The target is a glutathione peroxidase from Agaricomycetes.

Target sequence: MTRADIKERVDKIIEENKVAVFSKSYCPYCMKAKKLLQNNYSDVQTTVLELDTENDGAQIQDYLQEKSGQRTVPNIFIGQKHIGGSSDLADLENEGKLKALMA

Starting binder sequence: SEEEELEEYLSKMSEEDRKEFLEVFELIEKYQLEYLRKKGVSAKDPKKVLKYYQEAFMKIEDKELEEKIMSVMKEEKIVKIFIFRLIEKLQ

Backbone model:
Amino acid sequence: MTRADIKERVDKIIEENKVAVFSKSYCPYCMKAKKLLQNNYSDVQTTVLELDTENDGAQIQDYLQEKSGQRTVPNIFIGQKHIGGSSDLADLENEGKLKALMA
Amino acid sequence: SEEEELEEYLSKMSEEDRKEFLEVFELIEKYQLEYLRKKGVSAKDPKKVLKYYQEAFMKIEDKELEEKIMSVMKEEKIVKIFIFRLIEKLQ
Repeated sequence: MTRADIKERVDKIIEENKVAVFSKSYCPYCMKAKKLLQNNYSDVQTTVLELDTENDGAQIQDYLQEKSGQRTVPNIFIGQKHIGGSSDLADLENEGKLKALMA
Repeated sequence: SEEEELEEYLSKMSEEDRKEFLEVFELIEKYQLEYLRKKGVSAKDPKKVLKYYQEAFMKIEDKELEEKIMSVMKEEKIVKIFIFRLIEKLQ
């Protein structure tokens, strides 16, 4: 895929889903984030893209770094806003702020 | 090789740290193998191995155990070695 195609794909995932998680299927921190979302927000429209199964996963990570400042996974967007990683998601939940972002 | 990479990683630890690491690593391995075998997963189907690997992790409710797992499995190379060994032991 070209860089323009990668940008279009990533931006569409973020735009069309309340929660977008860019993930790697073997990553324990990614599993921790997905577990939180599944347990507490299973009714929220969520898309997970497993970058380790994508031919262009590294290029997607490069674009995510340009877009958000973060290359690491999990890389989480809610309501098109960059949330961060697993610890950022957990902090919002523990502070009681995450539910409002899902609205 | 994956065994050589694991030994190199462990060689930088004190004997006590190595023992603790391996104790948790092997505990997780036993748990994961039992789960995969219960689900009838074949070593020839790595997509299902990854699916049930994730499922087994997400079913852990003991926070202390989860934190130990996170400390052992924090580096991608260690996770990949772990999964490779699961597949080998399923054969």

All structures here are computed, and each effect reflects how a model scores the interface rather than any measurement.

## Trial 1: Y53D/F57L

Problem. Binder Y53 hydrogen-bonds to the backbone of target Y26 and rests against target Y26 and M31. Binder F57 also touches M31. What does Y53D/F57L do?

Solution. The pair is predicted to diminish binding. D53 makes no lasting contact, and L57 trades target M31 for a backbone hydrogen bond to target K35. Reduced coverage of Y26 and M31 may be responsible, though the edits cannot be separated.

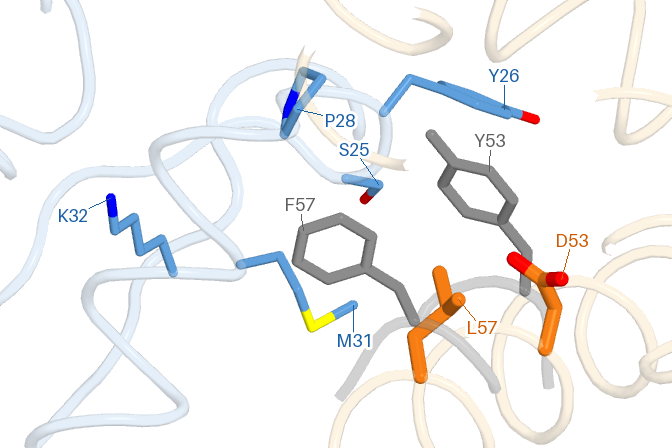
Y53D/F57L near target Y26 and M31, with old side chains gray, new ones orange and target residues blue. These views use one predicted model apiece and draw its polar contacts as dashes; only those that persist from model to model count as bonds in the text.

## Trial 2: V79Q

Problem. V79, in the binder's fifth helix, lies against target Y26 and P28. How does V79Q fare?

Solution. It is predicted to boost binding greatly and becomes the parent sequence. Q79 keeps both contacts and adds target C27, while binder E76 gains a salt bridge to target K24. Glutamine's longer, slender side chain probably fits this loop-to-helix junction better.

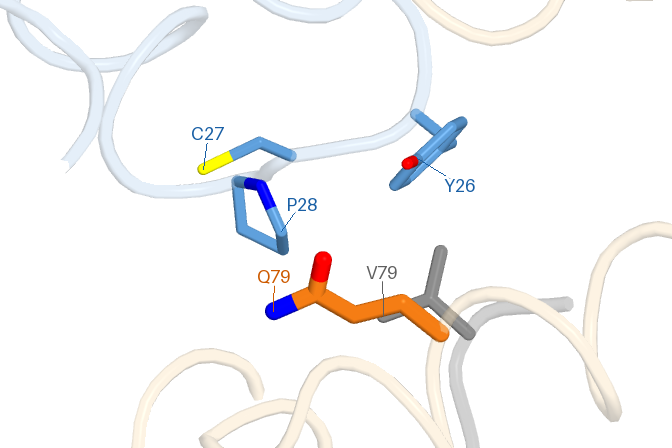
V79Q beside target Y26, C27 and P28.

## Trial 3: Q54Y

Problem. Binder Q54 touches target S25 and M31 and hydrogen-bonds to target K34. What follows from Q54Y?

Solution. The variant ranks far worse. Y54 keeps M31 and hydrogen-bonds to target Q38, but gives up S25 and K34. A rigid ring seems unable to link these two as the flexible amide does.

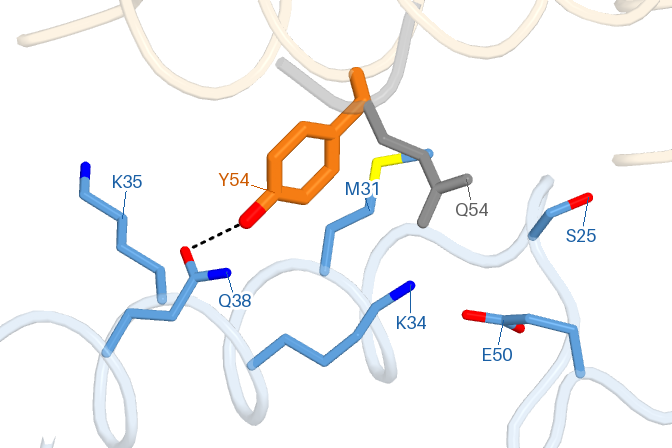
Q54Y among target S25, M31, K34 and Q38.

## Trial 4: F57L/E76Q

Problem. Binder F57 now covers target P28 and M31. Binder E76 forms a salt bridge with target K24, and both touches and hydrogen-bonds to target Y26. What is the effect of F57L/E76Q?

Solution. This design is predicted to bind much more weakly. L57 reaches only M31, and Q76 still touches Y26 but loses both polar bonds. The missing negative charge is a plausible cause, as is the smaller side chain at 57.

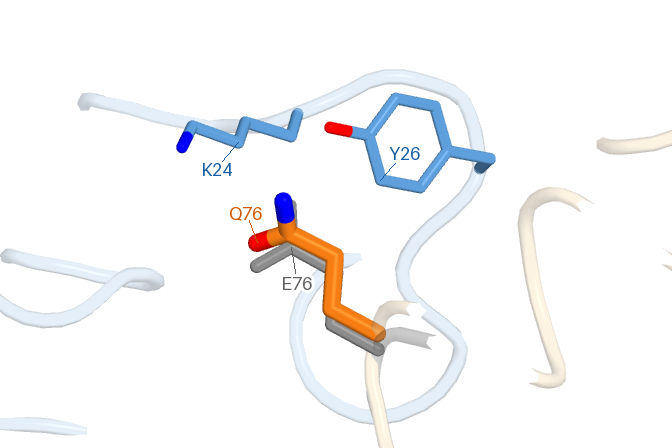
E76Q beside target K24 and Y26.

## Trial 5: M70Q/E76F

Problem. Binder M70 sits against target P28 and Y29, while binder E76 engages target K24 and Y26. How does M70Q/E76F compare with the parent sequence?

Solution. It is far inferior by the score. The model cannot place the binder reliably, so there are no new contacts to interpret. Removing a nonpolar side chain and a salt bridge together may be too costly.

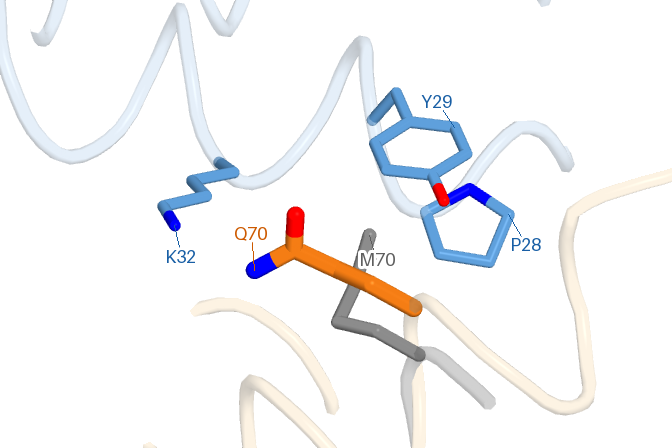
M70Q with target P28, Y29 and K32.

## Trial 6: K74I/Q79W

Problem. Binder K74 only grazes target Y29, and binder Q79 meets target Y26, C27 and P28. What happens with K74I/Q79W?

Solution. The pair is predicted to be very harmful. I74 remains marginal. W79 keeps C27 and P28 but exchanges Y26 for target V73, and binder Q54 and E76 lose their hydrogen bonds to target K34 and Y26. The bulky indole may push the interface out of alignment.

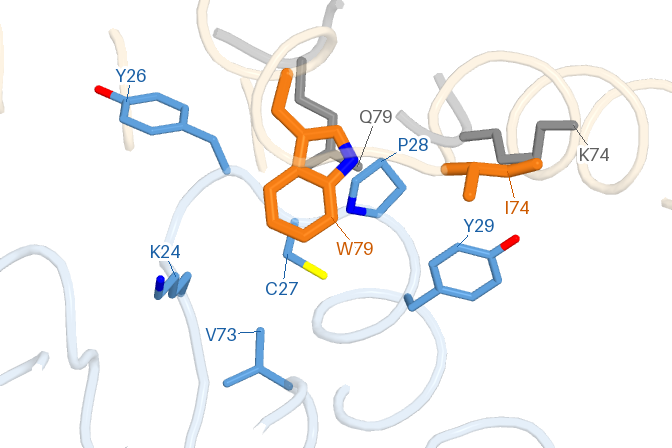
K74I/Q79W near target Y26, C27, P28, Y29 and V73.

## Trial 7: Y53E/Q79R

Problem. Binder Y53 contacts target Y26 and M31, and binder Q79 spans target Y26 to P28. Where does Y53E/Q79R rank?

Solution. It ranks much worse. E53 merely brushes M31. R79 hydrogen-bonds to the Y26 backbone and touches Y26, P28 and M31, but leaves C27. Both edits put charge near a largely nonpolar patch, which may be unfavorable.

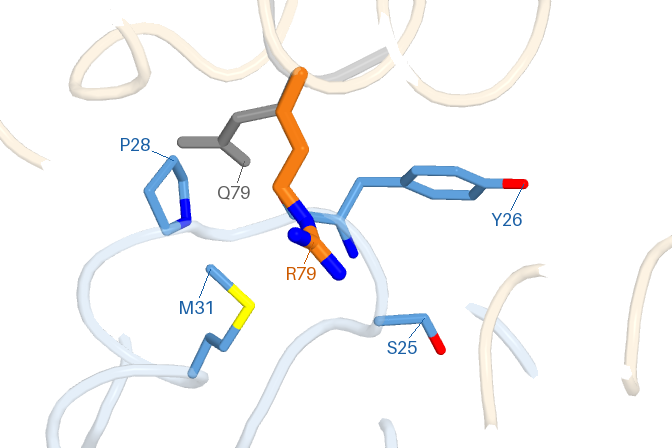
Q79R near target Y26, P28 and M31, with the old binder superimposed on the new pose.

## Trial 8: E66M/E76K

Problem. Binder E66 and E76 form salt bridges with target K35 and K24, respectively. What does E66M/E76K change?

Solution. Binding is predicted to diminish sharply. M66 has no consistent partner, and K76, still touching target Y26, brings a positive charge near K24. Binder E61 takes over the bridge to K35, so repulsion at K24 may be the greater problem.

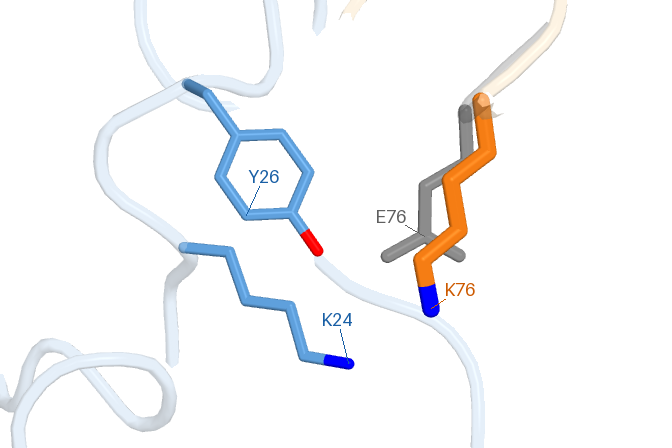
E76K next to target K24 and Y26.

## Trial 9: E76L

Problem. Binder E76 makes polar bonds to target K24 and Y26 and also leans on Y26. What does E76L do alone?

Solution. This single edit is predicted to be highly harmful. L76 retains the nonpolar contact with Y26 but forms neither bond. That points to the carboxylate as the important feature, consistent with the results for glutamine, phenylalanine and lysine here.

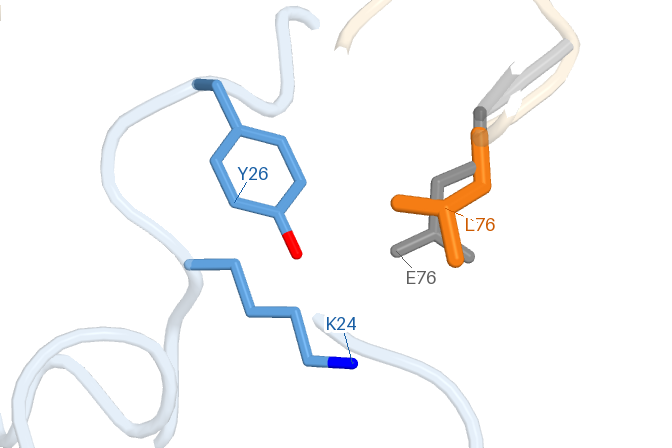
E76L with target K24 and Y26.

## Trial 10: M58D/K80D

Problem. Binder M58 lies along target M31, K34 and K35, and binder K80 touches target Y26. How does M58D/K80D fare?

Solution. The pair is predicted to be harmless, ranking about level, and is not carried forward. D58 forms a salt bridge with K35, and D80 adds a hydrogen bond to Y26. These gains may offset the loss of methionine's packing and of binder Q54's bond to K34.

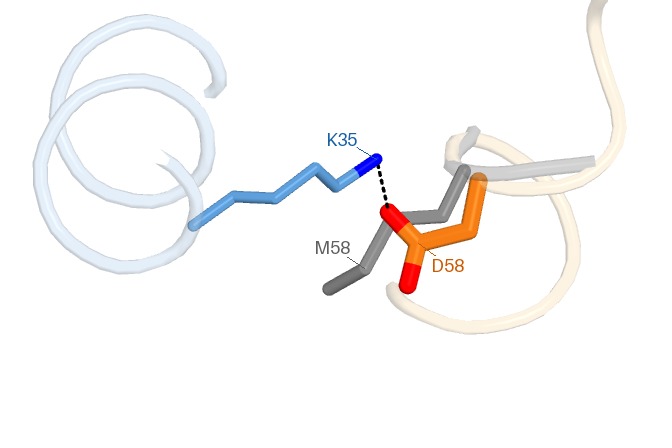
M58D beside target K35, with the old binder overlaid on the new pose.

## Trial 11: M58Y/E76L

Problem. Binder M58 touches target M31, K34 and K35, while binder E76 bonds to target K24 and Y26. What comes of M58Y/E76L?

Solution. The design is predicted to bind far more weakly. Y58 keeps M31 and K35 but misses K34, and L76 again only touches Y26. E76L alone ranks far worse too, so tyrosine offers no rescue and its own effect is unclear.

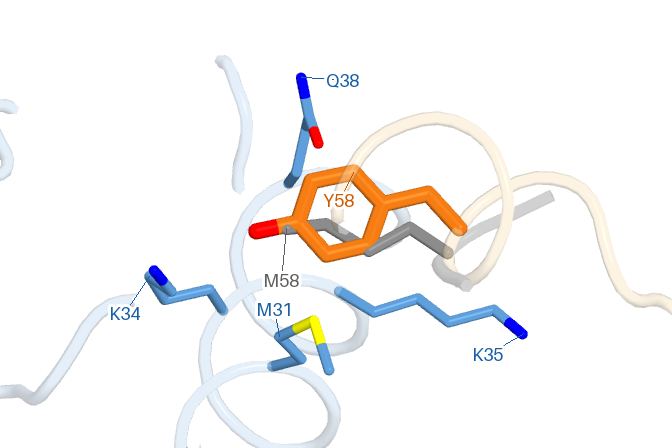
M58Y near target M31, K34, K35 and Q38.

## Trial 12: I28Y/Y53Q

Problem. Binder I28, in the second helix, has no regular contact with the target. Binder Y53 touches target Y26 and M31 and bonds to the Y26 backbone. What is the result of I28Y/Y53Q?

Solution. The pair ranks better and becomes the parent sequence. Y28 stays off the interface. Q53 keeps M31 and hydrogen-bonds to the backbone of target S25, while binder F57 shifts from target P28 to K32. A neutral amide can donate a hydrogen bond, which may explain why it stays engaged where the acids do not. An indirect contribution from Y28 remains possible.

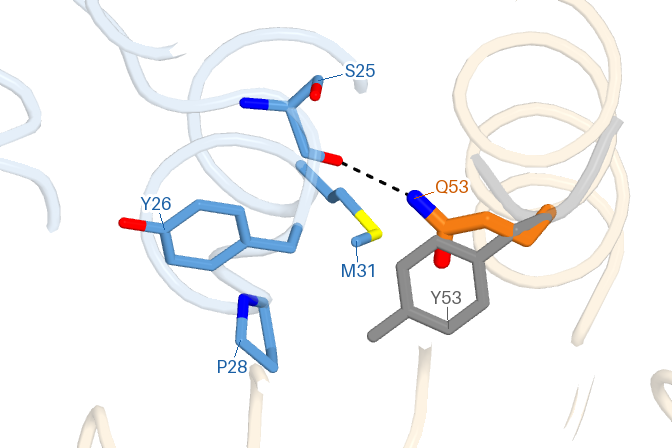
Y53Q near target S25, Y26 and M31.

## Trial 13: Q79N

Problem. In this parent sequence, binder Q79 touches target C27 and P28. What does Q79N, one methylene shorter, do?

Solution. It is predicted to diminish binding substantially. N79 keeps P28 and bonds to the backbone of target Y26, but loses C27. Binder Q53 also loses its bond to target S25. The amide alone seems insufficient without glutamine's reach.

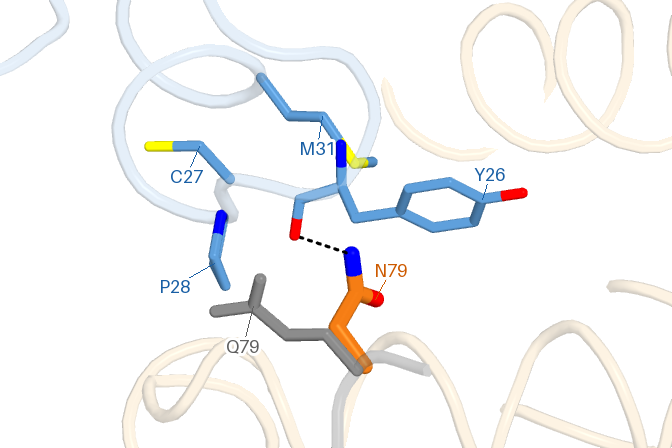
Q79N near target Y26, C27 and P28, with the old binder aligned to the new pose.

## Trial 14: Q54R/K80R

Problem. Binder Q54 contacts target S25, M31 and K34, and binder K80 rests on target Y26. How does Q54R/K80R compare?

Solution. By the score, it is far inferior. R80 touches Y26 as lysine does. R54 keeps only M31, and its positive charge sits near K34 in place of a hydrogen bond, making it the likelier cause.

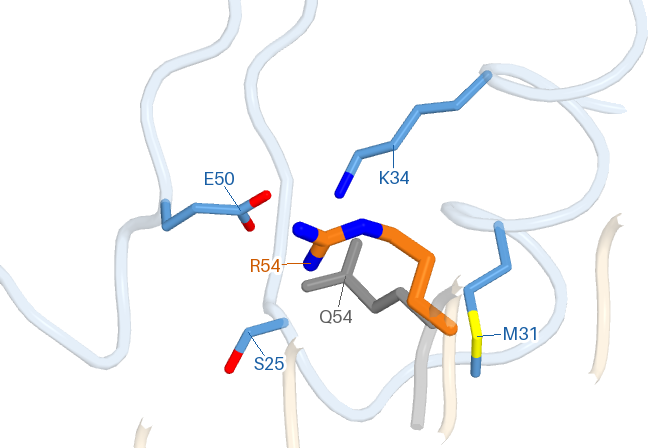
Q54R among target S25, M31 and K34.

## Trial 15: F57L/Q79V

Problem. Binder F57 touches target M31 and K32, and binder Q79 touches target C27 and P28. What happens with F57L/Q79V?

Solution. The variant ranks far worse, and its placement is too uncertain to yield contacts. Restoring valine undoes the edit from trial 2, which probably accounts for some of the drop. F57L may contribute but is never tested alone.

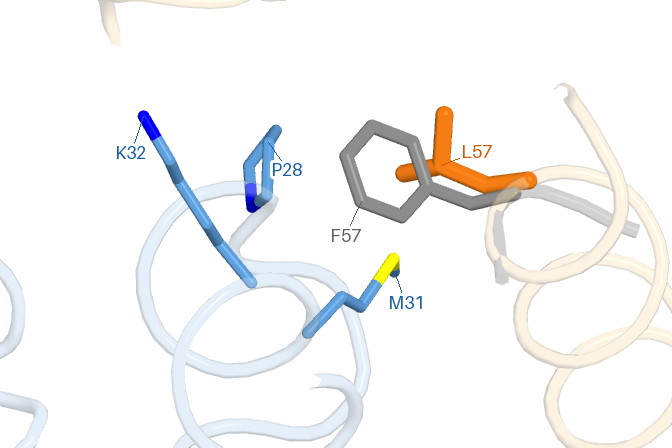
F57L with target P28, M31 and K32.

## Trial 16: M70L/K80L

Problem. Binder M70 now touches target P28, Y29 and K32, while binder K80 lies against target Y26. What is the effect of M70L/K80L?

Solution. The design is predicted to bind more tightly and becomes the parent sequence. L70 keeps those contacts and adds a backbone hydrogen bond with Y29. L80 stays on Y26, joined by binder L50. Leucine plausibly suits these ring-bearing surfaces, though neither edit can take sole credit.

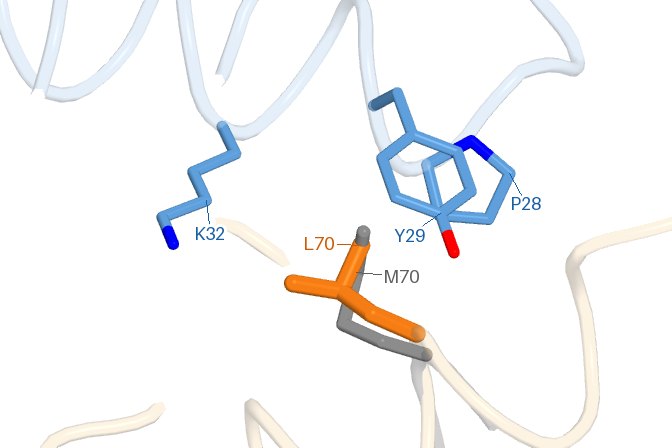
M70L against target P28, Y29 and K32.

## Trial 17: L50E/Q79N

Problem. Binder L50 touches target Y26, and binder Q79 touches target C27 and P28. Where does L50E/Q79N rank?

Solution. It ranks much worse. Binder E50 leaves Y26 for target S25 and approaches target E50, another negative charge. N79 only skims target Y26, C27 and P28. Q79N is already predicted to be very harmful alone, so any added cost of repulsion is uncertain.

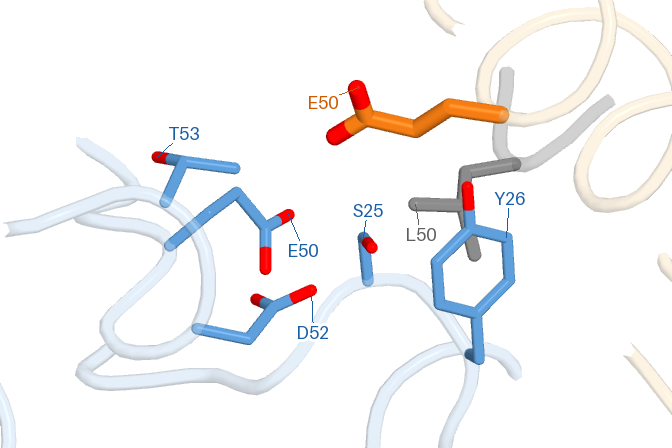
L50E near target S25, Y26 and E50.

## The final design

The best design comes from trial 16. It carries I28Y/Y53Q/M70L/V79Q/K80L and ranks far better than the start, with a confidently modelled interface.

Final binder sequence: SEEEELEEYLSKMSEEDRKEFLEVFELYEKYQLEYLRKKGVSAKDPKKVLKYQQEAFMKIEDKELEEKILSVMKEEKIQLIFIFRLIEKLQ

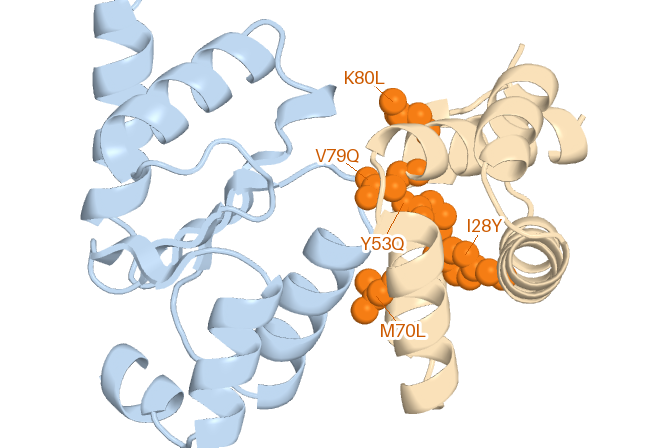
The final complex, with the target pale blue, the binder pale orange and side chains changed from the start as orange spheres.

## What the target wants

The predictions favor a binder whose third, fourth and fifth helices cover the target from K24 to K35. Single edits give the clearest support for three binder positions: glutamine at 79, reaching target C27 and P28; glutamate at 76, bonding to target K24 and Y26; and glutamine at 54, linking target S25 and K34.

Around these, the favored design is largely nonpolar. Binder L50, L80 and I83 surround target Y26, binder L70 and M73 meet target P28, and binder F57 and M58 cover target M31. Binder Q53 bonds to the backbone of target S25, while binder E66 and E67 pair with target K35 and K32. Acids at binder 58 and 80 appear tolerated together.

The predictions disfavor removing the acid at binder 76, shortening the side chain at 79, or placing tyrosine at 54. On weaker evidence from paired edits, they also argue against tryptophan or arginine at 79, acids at 53, leucine at 57, and positive charges facing target K24 or K34.